Substitutions in a nanobody against a carrot S-protein homolog

The binder covers a patch of strands and neighbouring loops on the S-protein homolog of Daucus carota subsp. sativus, where aromatic rings lie among polar and acidic side chains. All structures and binding changes described here are computed by a model, not measured.

Target sequence: MASFINHCLPTFLIFFIMFPSSFHSYPILINLTNDTKENLRFSCKSSTHKDLAAQTLLPDDFITWNGDINVPGENEIWLCLLNTTPGNLKGLFALFDAKRDQPRCGPNECFWSARHDGIYLYLKQGMTLQFRWQNWQN

Starting nanobody: DVQLQASGGGSVQAGGSLRLSCVASQNILIFGVGGWYRQVPGSQRERVALISYQHAHAAGSVEGRFTISRDNAKNSIYLQMNNLKPEDSAVYYCRAFRGRSYWGQGTQVTVSS

Here is the predicted structure of the unmutated complex.
């Protein structure tokens, strides 16, 4: 009686179902609010080849979009060119960097405020200046 | 298509209170970032409050008097307006932003002295 049971079958069946579902991107909401009291023109591009076409936020206006965190092998960065009119405050700012921002923004959002003196991020401890305007004609 | 329905405006004497409501037409919550704006004829629209998942913030001109809140189960945001002043008279608009902007039709608030 060859009751020889080969264990190879269970090993191959456990082969599985290893979805890398733990590596699904988890969108985080990025908000930019115009608190400068001027018109704020902006445009943004991501390191993952997405963009926000140039547009203008009126005073008190805002826009939101999604950033990806936990994408395997990728660190999504959104670079945004901002300028005000008529005051001509200017800068190129990383308004999202998944490695930088995932541990410090809230779990669901990065909330930015463009102000007369710079660009602020709302952290758990309150609004915190992150960037000065680059206001030099370098 | 999503529609926002603003309500709760009216006439009130100075020092009084009003509560504005904004209800989204779909069962799925669309308020990623919500807000209340006001506009007096001839002026630009002014933001009076914002709410996100983690933050609620009233503009400095109404801080301490106005409070924004949300009820995700009812797909709604609210503006509690206390100690109203004549300069608060305006058309109030709610806004939701999630991928694109959605605006309510506006509700008139009139504060008389």

Numbering runs sequentially along each chain, not by an antibody scheme. Each trial modifies the best design so far, called the template. CDR1, CDR2 and CDR3 are the nanobody's binding loops.

1. Binder F97, in CDR3, rests on target F62, I63 and T64. True or false: would F97S favor binding? Result: True; a large gain is predicted, and this becomes the template. S97 still touches target F62, and both it and the backbone of binder G99 hydrogen-bond to target T64. Removing the ring probably lets the loop settle against this polar residue.

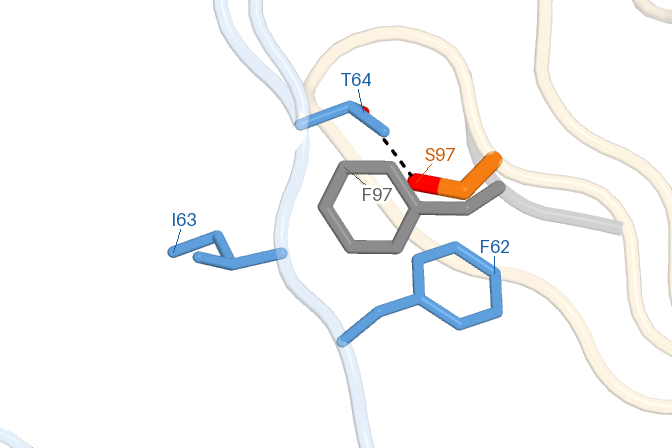
F97S beside target F62, I63 and T64, with the old side chain gray, the new one orange and target residues blue. Here and below, any dashes link polar atoms that lie close in one sampled model; the description keeps to bonds found in a majority of the models.

2. Binder F31 (CDR1) grazes target L29, binder Y53 (CDR2) contacts target N108 and E109, and binder S97 and G99 bond to target T64. Are F31Y, Y53F, S97Y and G99L worth making? Result: Probably not; predicted binding falls sharply. No reliable bound structure emerges, so contacts cannot explain the loss.

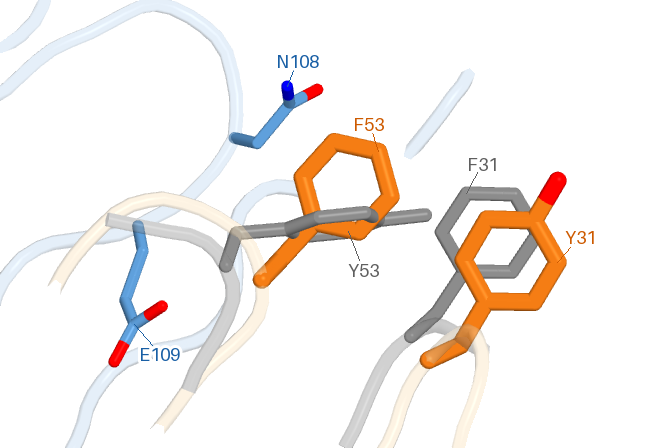
Y53F and F31Y, with target N108 and E109.

3. Binder Y53 lies against target N108 and E109, and binder S97 meets target F62 and T64. Would Y53W with S97I be a step backward? Result: Yes, predicted binding worsens greatly. The binder's placement is uncertain. Both substitutions add bulk, but neither can be singled out.

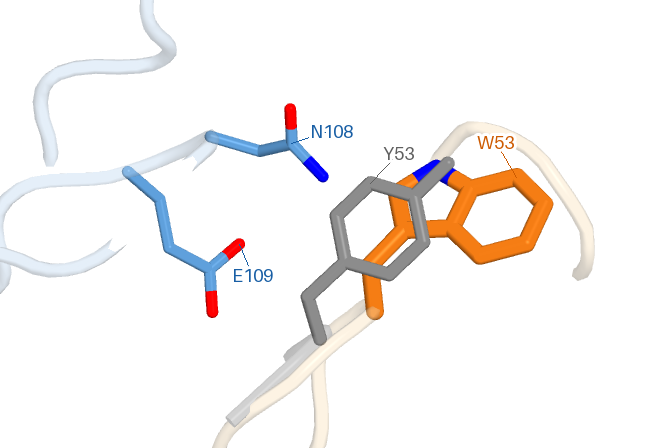
Y53W, with target N108 and E109.

4. In CDR2, binder Y53 touches target N108 and E109, and binder H55 touches target F111 and Y122. Are Y53L and H55Y likely to reinforce the interaction? Result: Yes, stronger binding is predicted, and both enter the template. Each position keeps its partners, so the contacts leave the gain unexplained. Tyrosine may suit the aromatic patch better than histidine, though either substitution could be responsible.

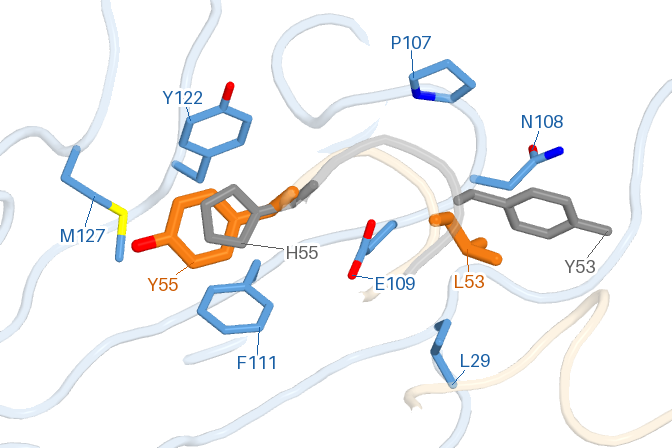
Y53L and H55Y, with target residues including N108, E109, F111 and Y122.

5. Binder S52, in CDR2, hydrogen-bonds to target E109 and touches F111, while binder S97 bonds to target T64. How would S52L with S97V change the interaction? Result: It is expected to weaken greatly. Leucine reaches target L29, but both serine hydrogen bonds vanish. Larger, nonpolar side chains probably fit poorly beside these polar partners.

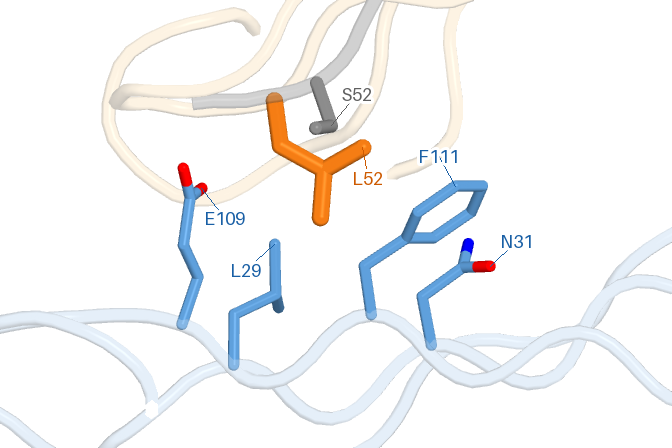
S52L, with target L29, N31, E109 and F111.

6. Binder S52 sits against target E109 and F111. True or false: would S52F alone favor binding? Result: False; it is predicted to disfavor binding strongly. The ring reaches target Y122, but binder positions 52 and 53 lose their hydrogen bonds to target E109, and binder S97 loses its bond to target T64. Bulk here seems to displace the binder.

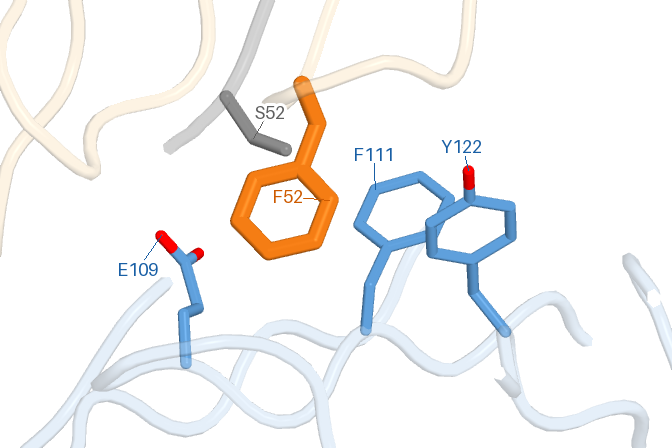
S52F, with target E109, F111 and Y122.

7. Binder L50, in CDR2, nestles against target F62 and F111. Is L50R worth trying? Result: Probably not; a steep fall in binding is predicted. Arginine forms a salt bridge with target D35 but leaves F62, and binder S97 loses its bond to target T64. The charge pair apparently cannot repay the disrupted fit.

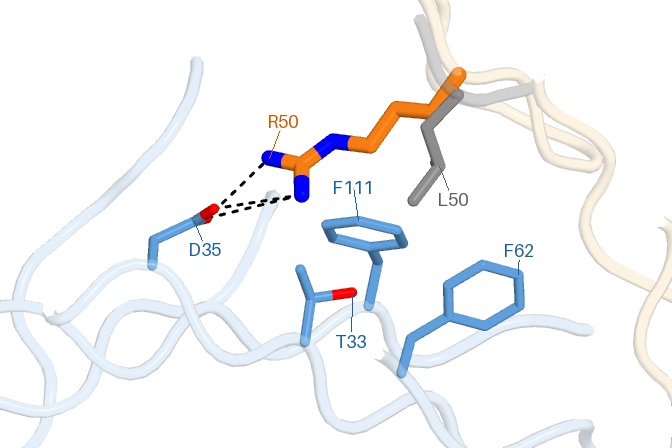
L50R, with target T33, D35, F62 and F111.

8. Binder L50 touches target F62 and F111, and binder S97 bonds to target T64. Would L50Y with S97F set the binder back? Result: Yes, modelled binding is far worse. Y50 keeps only target F111. F97 regains its original contacts, while the hydrogen bonds from binder positions 97 and 99 to target T64 disappear. Reversing the first trial plausibly explains part of the loss.

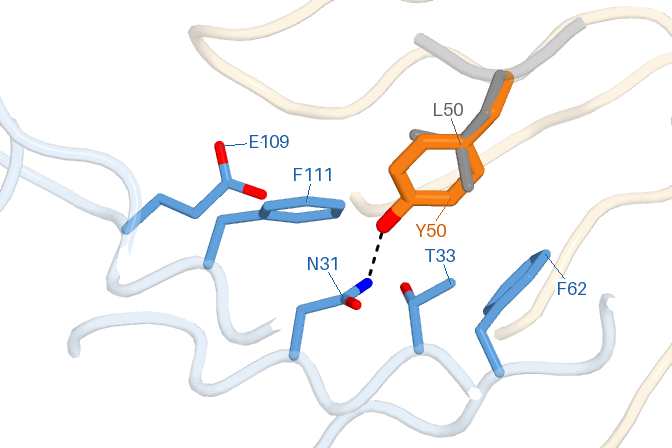
L50Y, with target residues including T33, F62 and F111.

9. Binder V33 (CDR1) contacts target N31, F62 and T64, and binder Q54 (CDR2) lies on target G106 and P107. Would V33L with Q54M reinforce the interaction? Result: No, it is predicted to be undermined. L33 adds target F111, but M54 loses target G106 and binder L50 leaves target F62. The larger residue at 33 may disturb neighbouring packing.

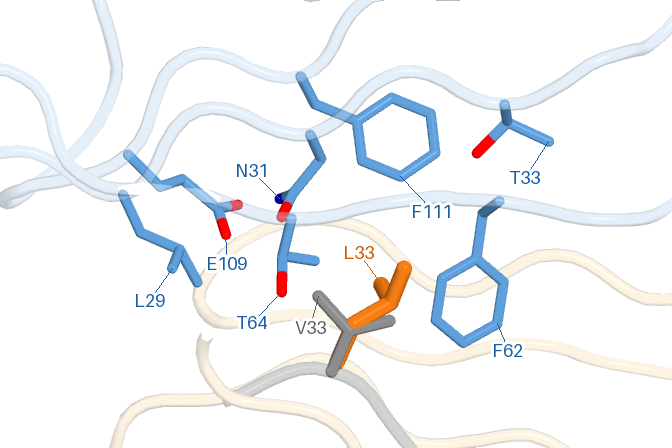
V33L, with target residues including N31, F62, T64 and F111.

10. Binder V33 spans target N31, F62 and T64, while binder Q54 meets target G106, P107 and E109. How would V33A with Q54R affect binding? Result: It is predicted to weaken. Alanine keeps only target F62, and arginine shifts onto target C105, E109 and Y122. Lost packing at 33 may outweigh the new contacts, though the substitutions are not separated.

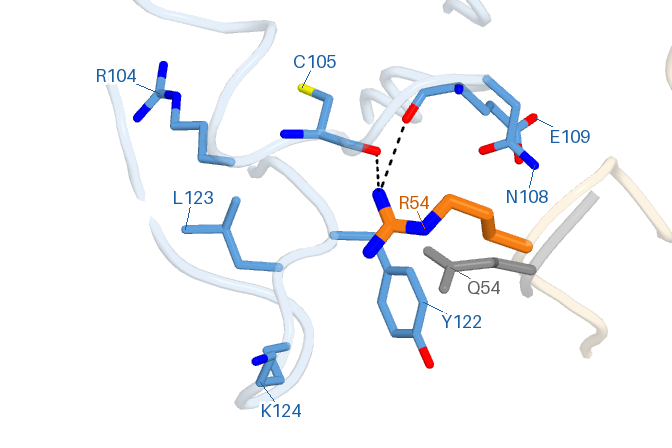
Q54R, with target residues including C105, E109 and Y122.

11. Binder L50 and Y55 together cover target F62, F111 and Y122. In CDR3, S97 bonds to target T64, and R98 touches target L29 and bonds to N66. True or false: would L50F, Y55M, S97L and R98L favor binding? Result: False; a large loss is predicted. There is no dependable structure to interpret, although every trial that enlarges S97 fares similarly.

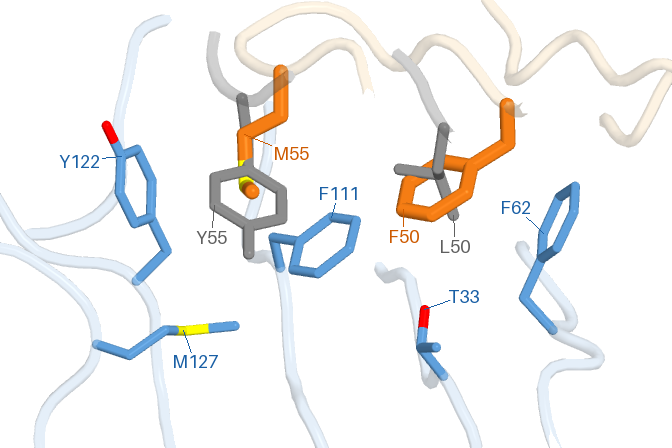
Y55M and L50F, with target residues including F62, F111 and Y122.

12. Binder S52, L53 and Q54 follow the target from G106 to E109, and binder R98 contacts target L29 and N66. Are S52G, L53Y, Q54E and R98L worthwhile? Result: Probably, yes. A gain in binding is predicted, and all four join the template. Y53 now reaches target Y26 and L29 and hydrogen-bonds to the backbone of target P27, while binder Y55 adds a backbone bond to target E109. G52 and L98 make little contact, and CDR3 loses its bonds to target T64 and N66. Glycine may let CDR2 seat tyrosine differently than before, but no substitution can take sole credit.

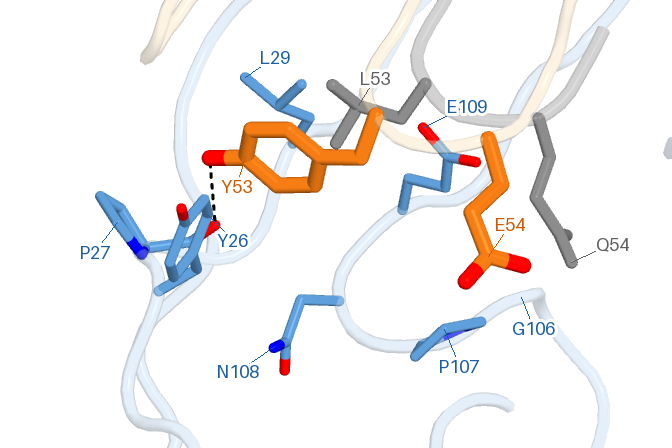
L53Y and Q54E, with target residues including Y26, P27, L29, P107 and E109.

13. Binder L50 touches target F62, as does binder R95 in CDR3, which also forms a salt bridge with target D61. Would L50Q with R95S be a step backward? Result: No, predicted binding roughly stands still, and the template stays. Q50 hydrogen-bonds to target T33 and lies against F62 and F111. S95 loses the salt bridge, but binder R45 takes up target D61, so gains may offset losses.

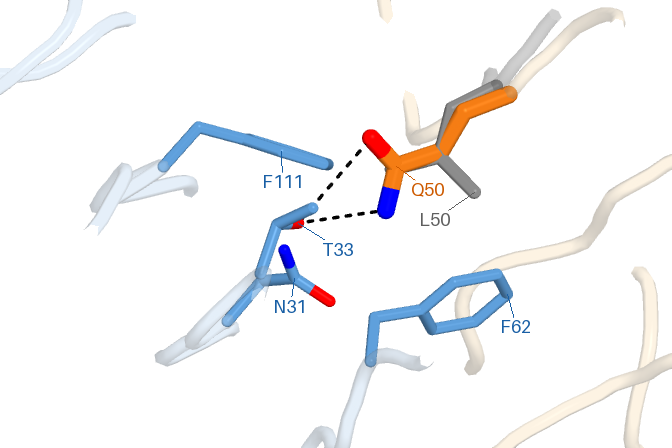
L50Q, with target N31, T33, F62 and F111.

14. Binder Y53 contacts target Y26, L29, N108 and E109 and bonds to the backbone of target P27. Is Y53F likely to reinforce the interaction? Result: No, weaker binding is expected. Phenylalanine loses target P27 and Y26, and binder H57 parts from target Y122. Since only a hydroxyl is removed, that group probably helps anchor the ring.

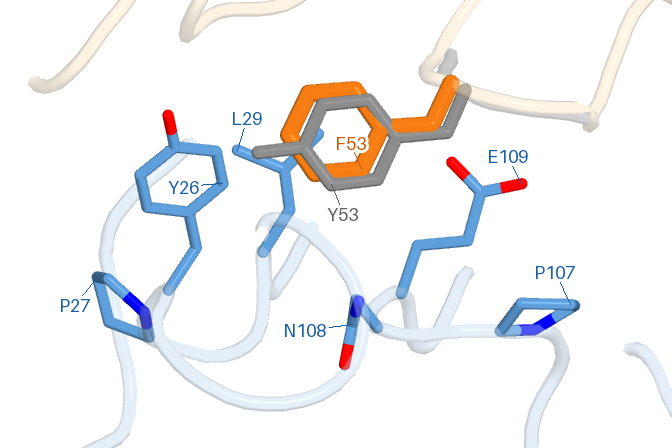
Y53F, with target residues including Y26, P27, L29 and E109.

15. Binder Y55 lies on target F111, Y122 and M127, and its backbone bonds to target E109. How would Y55V change the interaction? Result: Little change is predicted, and the template stays. Valine keeps the backbone bond and target Y122, while binder H57 picks up target F111, perhaps compensating for the missing ring.

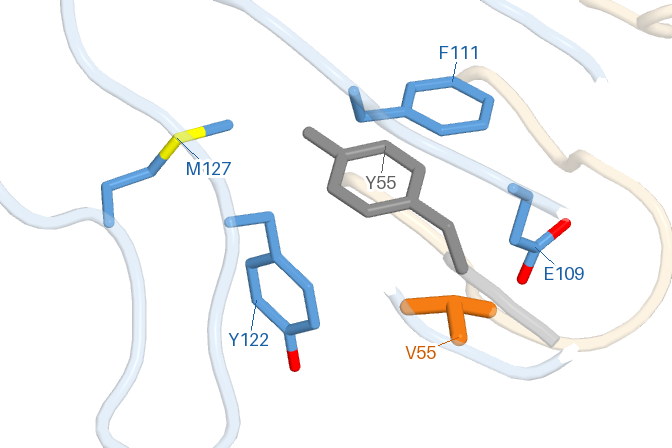
Y55V, with target E109, F111, Y122 and M127.

The best design comes from trial 12 and is predicted to bind far better than the start. It carries S52G, Q54E, H55Y, F97S and R98L, with position 53 back at tyrosine.

Final sequence: DVQLQASGGGSVQAGGSLRLSCVASQNILIFGVGGWYRQVPGSQRERVALIGYEYAHAAGSVEGRFTISRDNAKNSIYLQMNNLKPEDSAVYYCRASLGRSYWGQGTQVTVSS

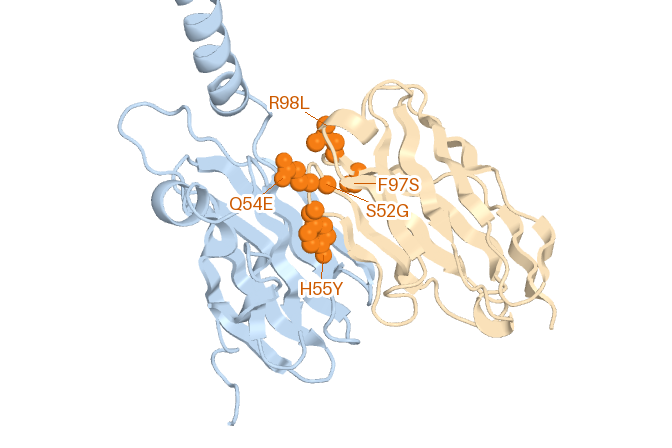
The final complex, with the target pale blue, the binder pale orange and side chains that differ from the start as orange spheres.

What does this target want from a binder? The predictions favor a CDR2 whose backbone at 53 to 55 hydrogen-bonds to target E109, with a small residue at 52 and, alongside G52, a tyrosine at 53 that reaches target P27. Binder position 55 accepts tyrosine or valine against target Y122.

Over target F62 and F111, they favor moderate side chains such as binder V33 and L50, with a small serine at 97. Binder framework residues Y37 and R47 bond to target D60, and R47 pairs with target D35. Binder R95 pairs with target D61, though serine is tolerated there when combined with L50Q.

The predictions argue against bulk at binder positions 52 and 97, arginine at 50, and removing the Y53 hydroxyl. Aromatic rings at 50 and resizing V33 also look unfavorable, although that evidence comes only from combined substitutions.